Scientist: The target is 7,8-dihydroneopterin aldolase: MTANDAIHVRGLRLWAHVGVLEQERRDGQWFSLDISLWTDLSSAAAADDLAGSMDYSLAIRSLQALAREIRCLTIEHFSDRVLDRLEQLYGAVPMRLTLSKCAAPVPGFDGVVAVERARHGAP

The starting binder is an antibody Fv: VH: QVQLVQSGAEVKKTGSSVKVSCKASGYGSSVDLIHWVRQAPGQALEWMGHFRAHKNEAKYNDKFKGRVTLTVDRSMSTAYMELSSLRSEDTAMYYCKTWQPGHDYWGQGTMVTVSS VL: DIVMTQSPDSLAVSLGERATINCKSSQSLFDSDVGKEALTWYQQKPGQPPKLLIYWASSRASGVPDRFSGSGSGTDFTLTISSLQAEDVAVYYCQNSLKSPYTFGQGTKVEIK

Computed backbone of the complex, before any changes:
Amino acid sequence: MTANDAIHVRGLRLWAHVGVLEQERRDGQWFSLDISLWTDLSSAAAADDLAGSMDYSLAIRSLQALAREIRCLTIEHFSDRVLDRLEQLYGAVPMRLTLSKCAAPVPGFDGVVAVERARHGAP
Amino acid sequence: QVQLVQSGAEVKKTGSSVKVSCKASGYGSSVDLIHWVRQAPGQALEWMGHFRAHKNEAKYNDKFKGRVTLTVDRSMSTAYMELSSLRSEDTAMYYCKTWQPGHDYWGQGTMVTVSS
Amino acid sequence: DIVMTQSPDSLAVSLGERATINCKSSQSLFDSDVGKEALTWYQQKPGQPPKLLIYWASSRASGVPDRFSGSGSGTDFTLTISSLQAEDVAVYYCQNSLKSPYTFGQGTKVEIK
């Protein structure tokens, strides 16, 4: 058993209409999403076999679709919808994400506002 | 590897209740999303419901509405299925399961026999 | 509820020959959130729990031999065993994985002719 095997999707840019300000919901803005999914990779590695491999392209495409559709106030809610989608795709595997608002509309602030979420016993 | 171990076989009278346990262990295991499926002797599989522990949310097959209760004790890594008002047609093998892409994990099954 | 209907109910196939099992759903199983068909196939041998074969209509589970394949879309799906082996004698079930209740087909028993 390989401890801590994981697949990471990092830097997934999503355009979404999420925020407490009306202009954020009307106009949209960029978010960045980092995802980690913990799964045993030894079988796929040994067999060099696409069957049974975790298909991270499902996450990318499905989350891009979610981002186009979602309308909500908070990044906490958005992150919960992302986790629900990942669970739909991959079941109850240990998972962690960081969802960042890339250009938060706070005067004088050029940093990042993010939430970090975990489910199913992620390290 | 994920392992689900269920409680032992039960013999019950009509009108009583049964509570089956399902303990998860092993790397990557959790009771955060457990499905319950039953199979009467010689018959097809039947989905009973699932419990999403991180949401504290149960969903039930309406066929069993009011008779099935699904719960989880996270501290014990154990899921429970309780079926009340037992009837003879509830005689079946009861399974807990969870899944991941490319893998599924089933308990060994719990035979519940209901007699008058 | 989505009704899952399998055909045939039983099937006898000579070793090394093709076995084909059909599954029809009463509603489309296309999941627009995922972009795939939410159809799952299981194998069950006597005295054992079911075993996952195929998920998302065509993706083989880990450790499943490549003689097993799934195909289809919408409401019509097929499980194919390209060259039947003795260990493939089992009952095969399809399942709606789109929305609850996650109903199963009635099963198809595969035997050696």

How does it sit?

Colleague: All structures and binding effects here are predictions, not measurements. Binder residues carry HC or LC for heavy or light chain, numbered sequentially along each; unprefixed residues are the target's.

The Fv straddles a helix running through Asp80 to Tyr90. HC Arg52 and HC Lys55 form salt bridges with its acidic residues, and LC Asp33 pairs with Arg85. The third HC binding loop lies against Tyr90, Gly91 and Val93, while HC Asp32 hydrogen-bonds to His120.

Scientist: What does the first round, HC Gly28Arg + HC Pro101Tyr, do?

Colleague: Computed binding goes up, making this the current lead. HC Gly28 only grazes Pro94, whereas arginine lies against Trp38 and Pro94 and hydrogen-bonds to the Ala3 backbone. HC Tyr101 keeps proline's Tyr90 contact, adds Met54 and Leu58, and bonds to the backbones of Asp55 and Tyr90. Unlike proline, it has a backbone NH to donate. Either substitution could explain the gain.

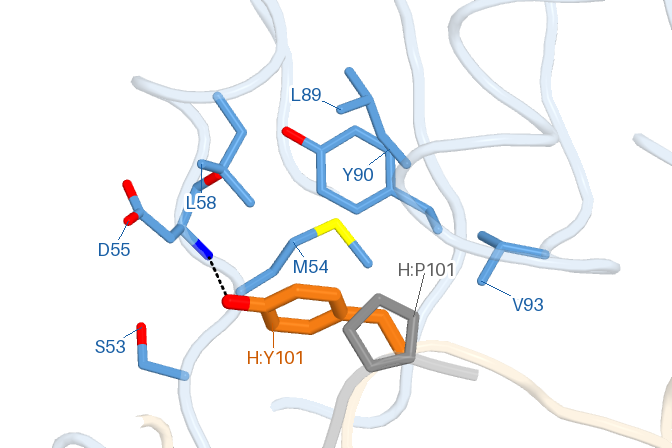
HC Pro101Tyr near Met54, Leu58 and Tyr90, with the old side chain gray, the new orange and target residues blue. The close-ups each come from a single predicted structure, whose polar contacts are dashed; the text goes by what most predictions agree on, which may be fewer bonds.

Scientist: What about HC Arg28Gly + LC Asp33Ser?

Colleague: The design is less likely to bind, by the model. Glycine gives up arginine's Trp38 contact and Ala3 bond. Serine gains a hydrogen bond to Gln88 but cannot keep the Arg85 salt bridge. Both losses may matter.

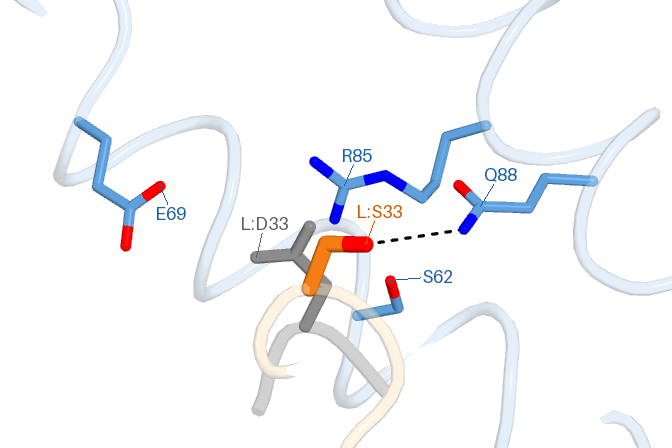
LC Asp33Ser with Ser62, Arg85 and Gln88.

Scientist: And HC Arg28Ile + HC Asp32Leu?

Colleague: Computed binding goes down. Isoleucine makes no lasting contact where arginine reached Trp38 and Pro94. Leucine still touches His120, but its hydrocarbon side chain cannot replace aspartate's hydrogen bond.

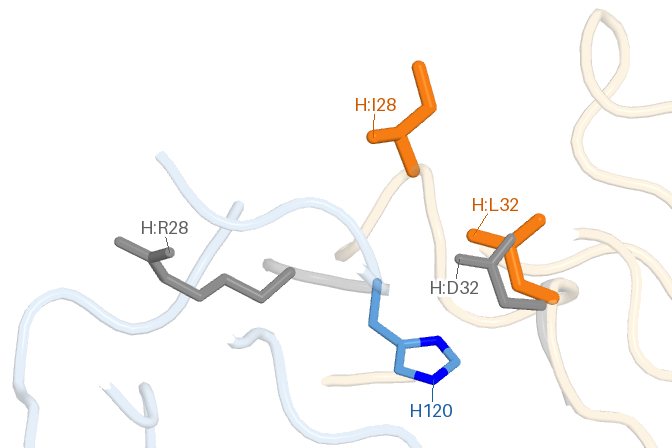
HC Arg28Ile + HC Asp32Leu with His120, the old binder overlaid on the new pose.

Scientist: How does HC Arg28Lys + HC Tyr101Phe fare?

Colleague: By the model, it is less likely to bind. Lysine retains only Pro94, suggesting that positive charge alone cannot replace arginine's flat, hydrogen-bonding tip. Phenylalanine, lacking the hydroxyl, keeps Met54 and Tyr90 but trades Leu58 and the Asp55 bond for contact with Thr39 and Ser53.

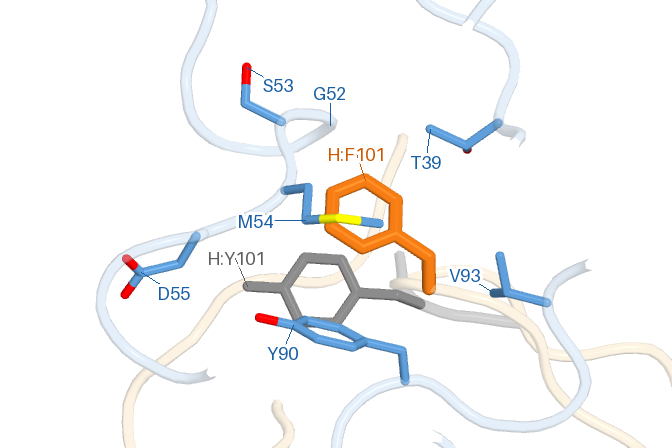
HC Tyr101Phe among Thr39, Ser53, Met54 and Tyr90.

Scientist: What happens with HC Gln100Asp + LC Arg60Ile?

Colleague: Computed binding falls sharply. HC Gln100 hydrogen-bonds to the Ala92 backbone and rests against Ala92 and Val93; the shorter aspartate keeps only Val93. A charge beside these nonpolar residues may be costly. LC position 60 just brushes Ala51 either way, though its share cannot be separated.

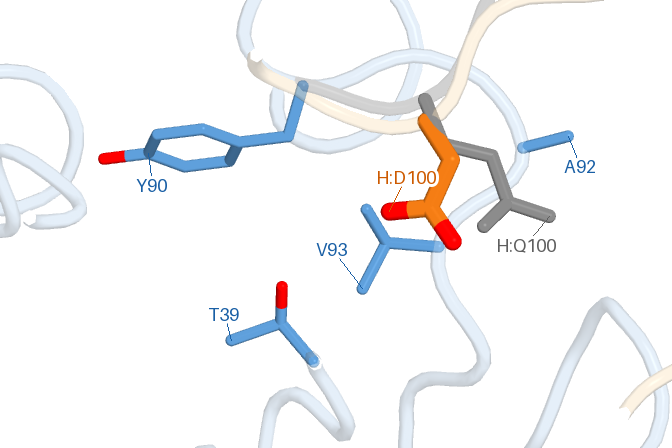
HC Gln100Asp beside Ala92 and Val93.

Scientist: Next is HC Arg52Gln + LC Asp33Ser.

Colleague: That makes binding less likely, by the model. Glutamine replaces arginine's salt bridges to Asp84 and Glu87 with a hydrogen bond to Glu87, and nearby HC Lys55 loses Asp80. Serine again forfeits the Arg85 salt bridge, so charge pairing suffers on both chains.

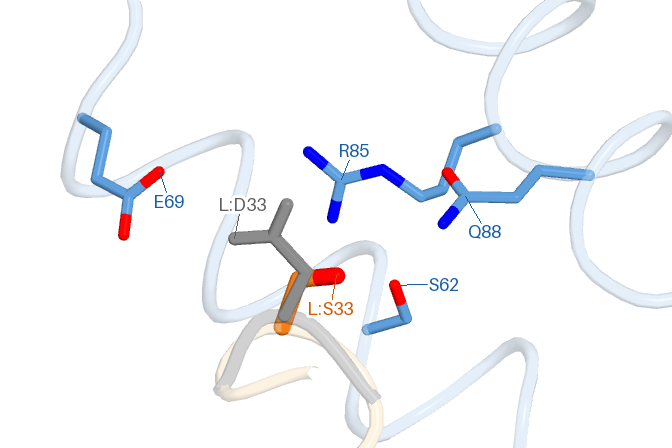
LC Asp33Ser with Ser62, Glu69 and Arg85.

Scientist: And HC Arg52Glu + LC Asp33Thr?

Colleague: Computed binding drops. Glutamate puts a negative charge near Glu87, probably turning attraction into repulsion, and HC Lys55 again loses Asp80. Threonine preserves aspartate's backbone bond to Ser62 and touches Arg85, but has no charge to pair with it.

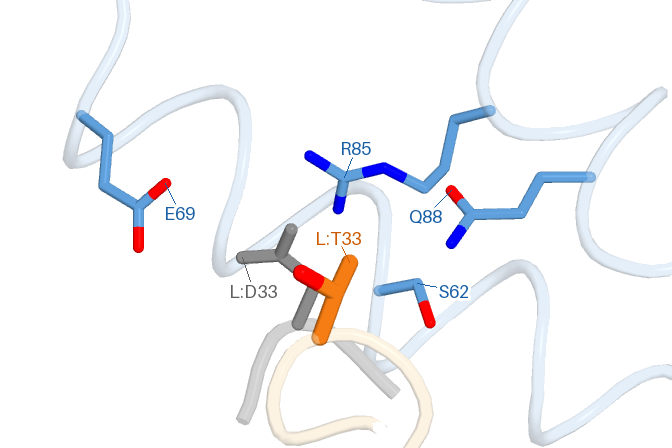
LC Asp33Thr near Ser62 and Arg85.

Scientist: What comes of HC Arg28Asp + LC Asp33Tyr?

Colleague: This variant is less likely to bind, by the model. Aspartate at HC 28 holds none of arginine's contacts. Tyrosine lies against Ala65, Glu69 and Arg85 and hydrogen-bonds to Glu69, removing a like-charge pairing. Those gains apparently fail to offset losing arginine and the Arg85 salt bridge.

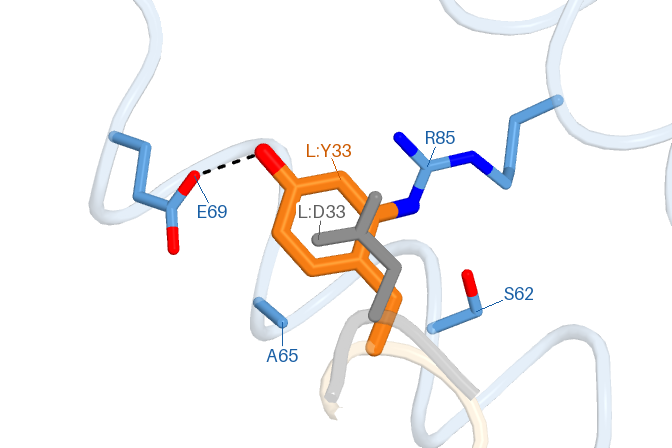
LC Asp33Tyr with Ala65, Glu69 and Arg85.

Scientist: How about HC Asp32Tyr + HC Tyr101Glu?

Colleague: Down goes computed binding. Tyrosine at HC 32 touches His120 without aspartate's hydrogen bond. Glutamate at HC 101 keeps Met54 and Tyr90 but loses Leu58 and the Asp55 bond, and its charge probably suits this largely nonpolar patch poorly. HC Arg28 also slips off Trp38 and Pro94.

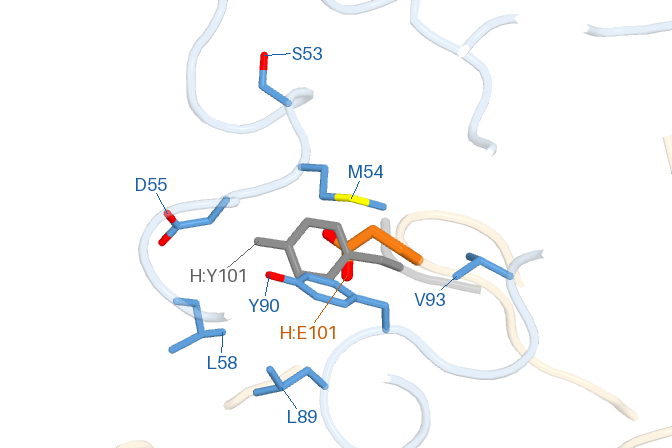
HC Tyr101Glu near Met54, Leu58 and Tyr90.

Scientist: What does HC Arg28Ile + LC Ala61Arg give?

Colleague: Lower computed binding. Isoleucine only skims Gly121, abandoning Ala3, Trp38 and Pro94. LC position 61 has marginal contact with Ala51 before and after, so losing HC Arg28 is the likelier cause.

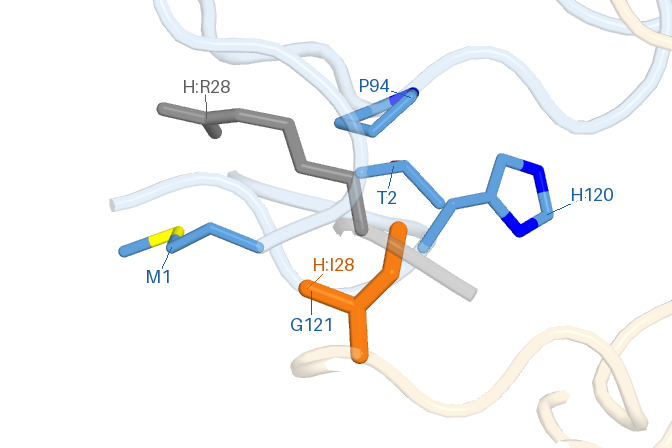
HC Arg28Ile near Pro94 and Gly121, the old binder overlaid on the new pose.

Scientist: And HC Arg28His + HC Leu33Arg?

Colleague: Computed binding is about unchanged, and the current lead stays. Histidine reproduces arginine's contacts with Trp38, Pro94 and the Ala3 backbone, suggesting that a flat hydrogen-bond donor suits this spot. Arginine at HC 33 trades leucine's Gly91 contact for a salt bridge to Glu87. The two effects could be individually small or could cancel.

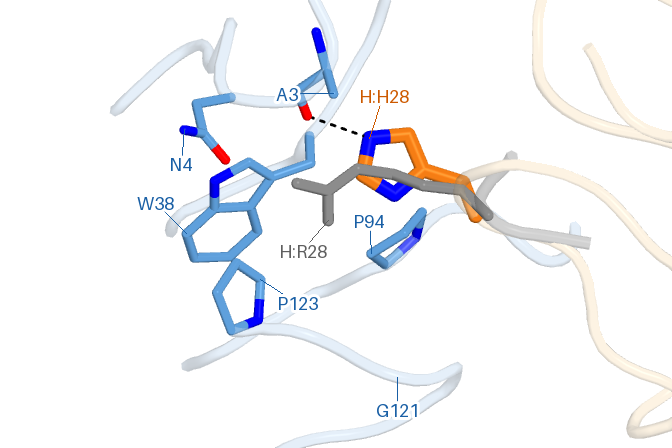
HC Arg28His with Ala3, Trp38 and Pro94.

Scientist: What about HC Trp99Arg + HC Gln100Ile?

Colleague: By the model, binding becomes less likely. Tryptophan's broad ring covers Leu89, Tyr90 and Gly91; arginine keeps only the backbone bond with Ala92. Isoleucine still touches Ala92 and Val93 but lacks glutamine's hydrogen bond. Both nonpolar cover and polar anchoring are reduced.

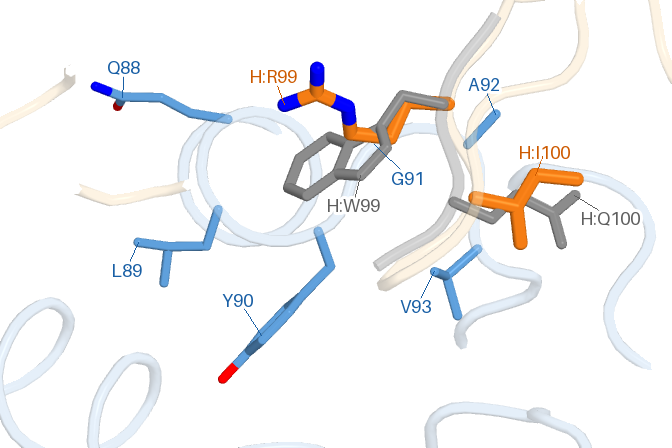
HC Trp99Arg + HC Gln100Ile along Leu89, Tyr90, Gly91, Ala92 and Val93.

Scientist: How does LC Lys36Leu + LC Ala57Gly turn out?

Colleague: The design is more likely to bind, by the model, and becomes the current lead. Lysine and leucine both contact Leu58, but leucine may be a better partner for that hydrophobic side chain. LC position 57 makes no persistent contact in either form, so the contacts alone do not settle the cause.

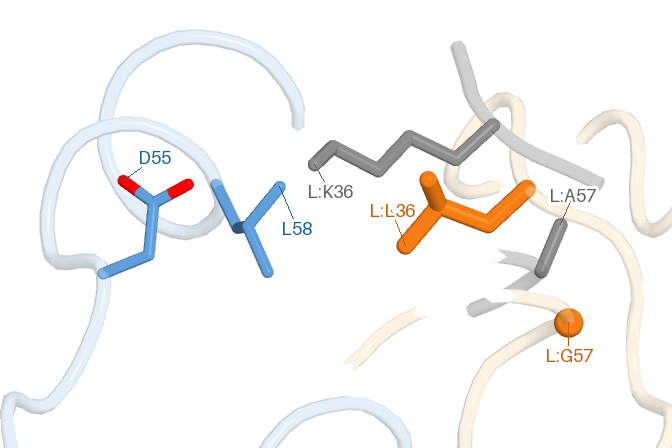
LC Lys36Leu + LC Ala57Gly with Asp55 and Leu58.

Scientist: Next comes HC Asp32Lys + HC Tyr101Val.

Colleague: Computed binding goes down steeply. Lysine stays against His120 but loses aspartate's hydrogen bonds to it. The smaller valine retains Met54 and Tyr90 without reaching Leu58, and HC Arg28 loses Pro94. Charge reversal and reduced bulk could both contribute.

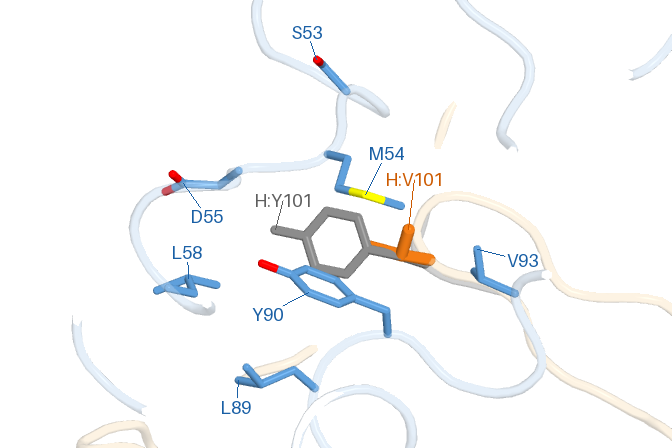
HC Tyr101Val with Met54, Leu58 and Tyr90.

Scientist: And HC Tyr27Thr + LC Lys99Glu?

Colleague: Computed binding rises, so this is now the current lead. Threonine keeps tyrosine's Ala3 contact while losing its bond to the Asn4 backbone. HC Arg28 gains contact with Asp40 and a bond to the Thr2 backbone, perhaps because its smaller neighbor leaves room. LC position 99 stays out of steady contact, so any contribution from it is unexplained.

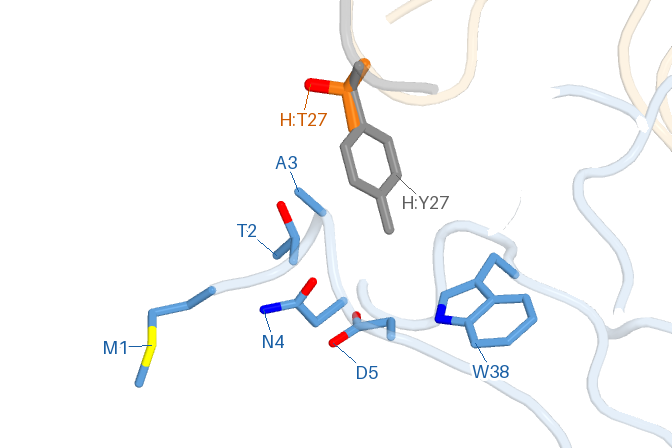
HC Tyr27Thr near Thr2, Ala3 and Asn4.

Scientist: What does HC Gln100Met + LC Val34Gln do?

Colleague: It leaves the design less likely to bind, by the model. Methionine preserves contact with Ala92 and Val93 but, like aspartate and isoleucine, loses the hydrogen bond to the Ala92 backbone. Glutamine at LC 34 keeps valine's Leu89 contact and adds a bond to Ser62. Meanwhile, HC Arg28 lets go of Thr2, Thr39 and Asp40.

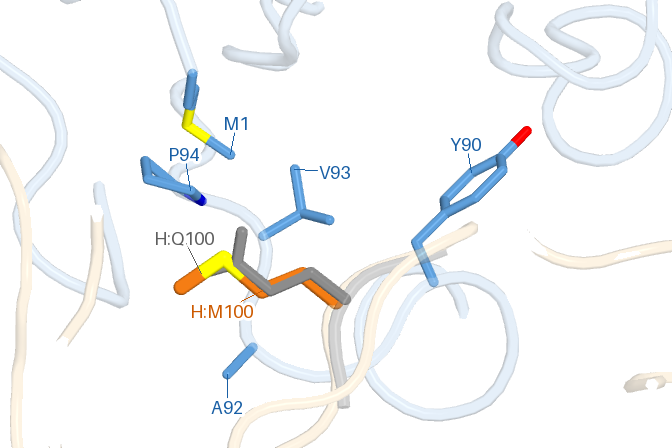
HC Gln100Met beside Ala92, Val93 and Pro94.

Scientist: Which design is best overall?

Colleague: The one carrying HC Tyr27Thr + HC Gly28Arg + HC Pro101Tyr + LC Lys36Leu + LC Ala57Gly + LC Lys99Glu. It is far more likely to bind than the start, by the model, and its interface is predicted with confidence.

Its sequence is: VH: QVQLVQSGAEVKKTGSSVKVSCKASGTRSSVDLIHWVRQAPGQALEWMGHFRAHKNEAKYNDKFKGRVTLTVDRSMSTAYMELSSLRSEDTAMYYCKTWQYGHDYWGQGTMVTVSS VL: DIVMTQSPDSLAVSLGERATINCKSSQSLFDSDVGLEALTWYQQKPGQPPKLLIYWGSSRASGVPDRFSGSGSGTDFTLTISSLQAEDVAVYYCQNSLESPYTFGQGTKVEIK

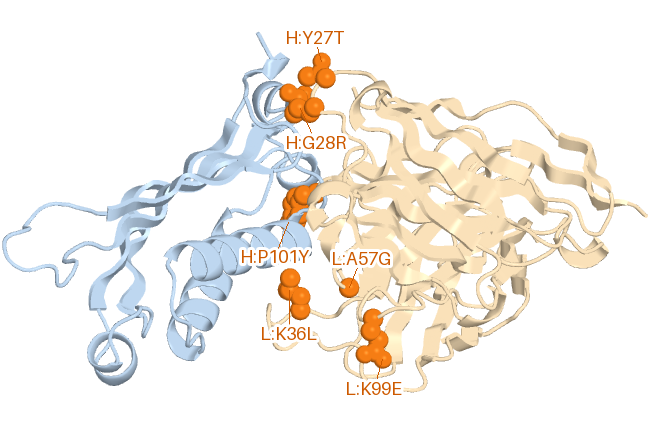
The whole final complex, with the target pale blue, the binder pale orange and side chains differing from the start as orange spheres.

Scientist: So what does this target want from a binder?

Colleague: Substitutions came in pairs, so individual preferences are inferences. The predictions favor a flat hydrogen-bond donor at HC 28 against Trp38 and Pro94: arginine, or possibly histidine. They favor aromatic bulk in the center, with HC Trp99 over Leu89 to Gly91 and HC Tyr101 spanning Met54, Leu58 and Tyr90. Leucine at LC 36 appears to suit Leu58, and the smaller threonine appears to suit HC 27.

The favored polar contacts are HC Gln100 to the Ala92 backbone, HC Asp32 to His120, HC Arg52 and HC Lys55 to the helix's acidic residues, and LC Asp33 to Arg85. The predictions argue against neutralizing or reversing those charges, putting charged side chains at HC 99 to 101, or replacing a hydrogen-bonding side chain with one that merely touches the same spot.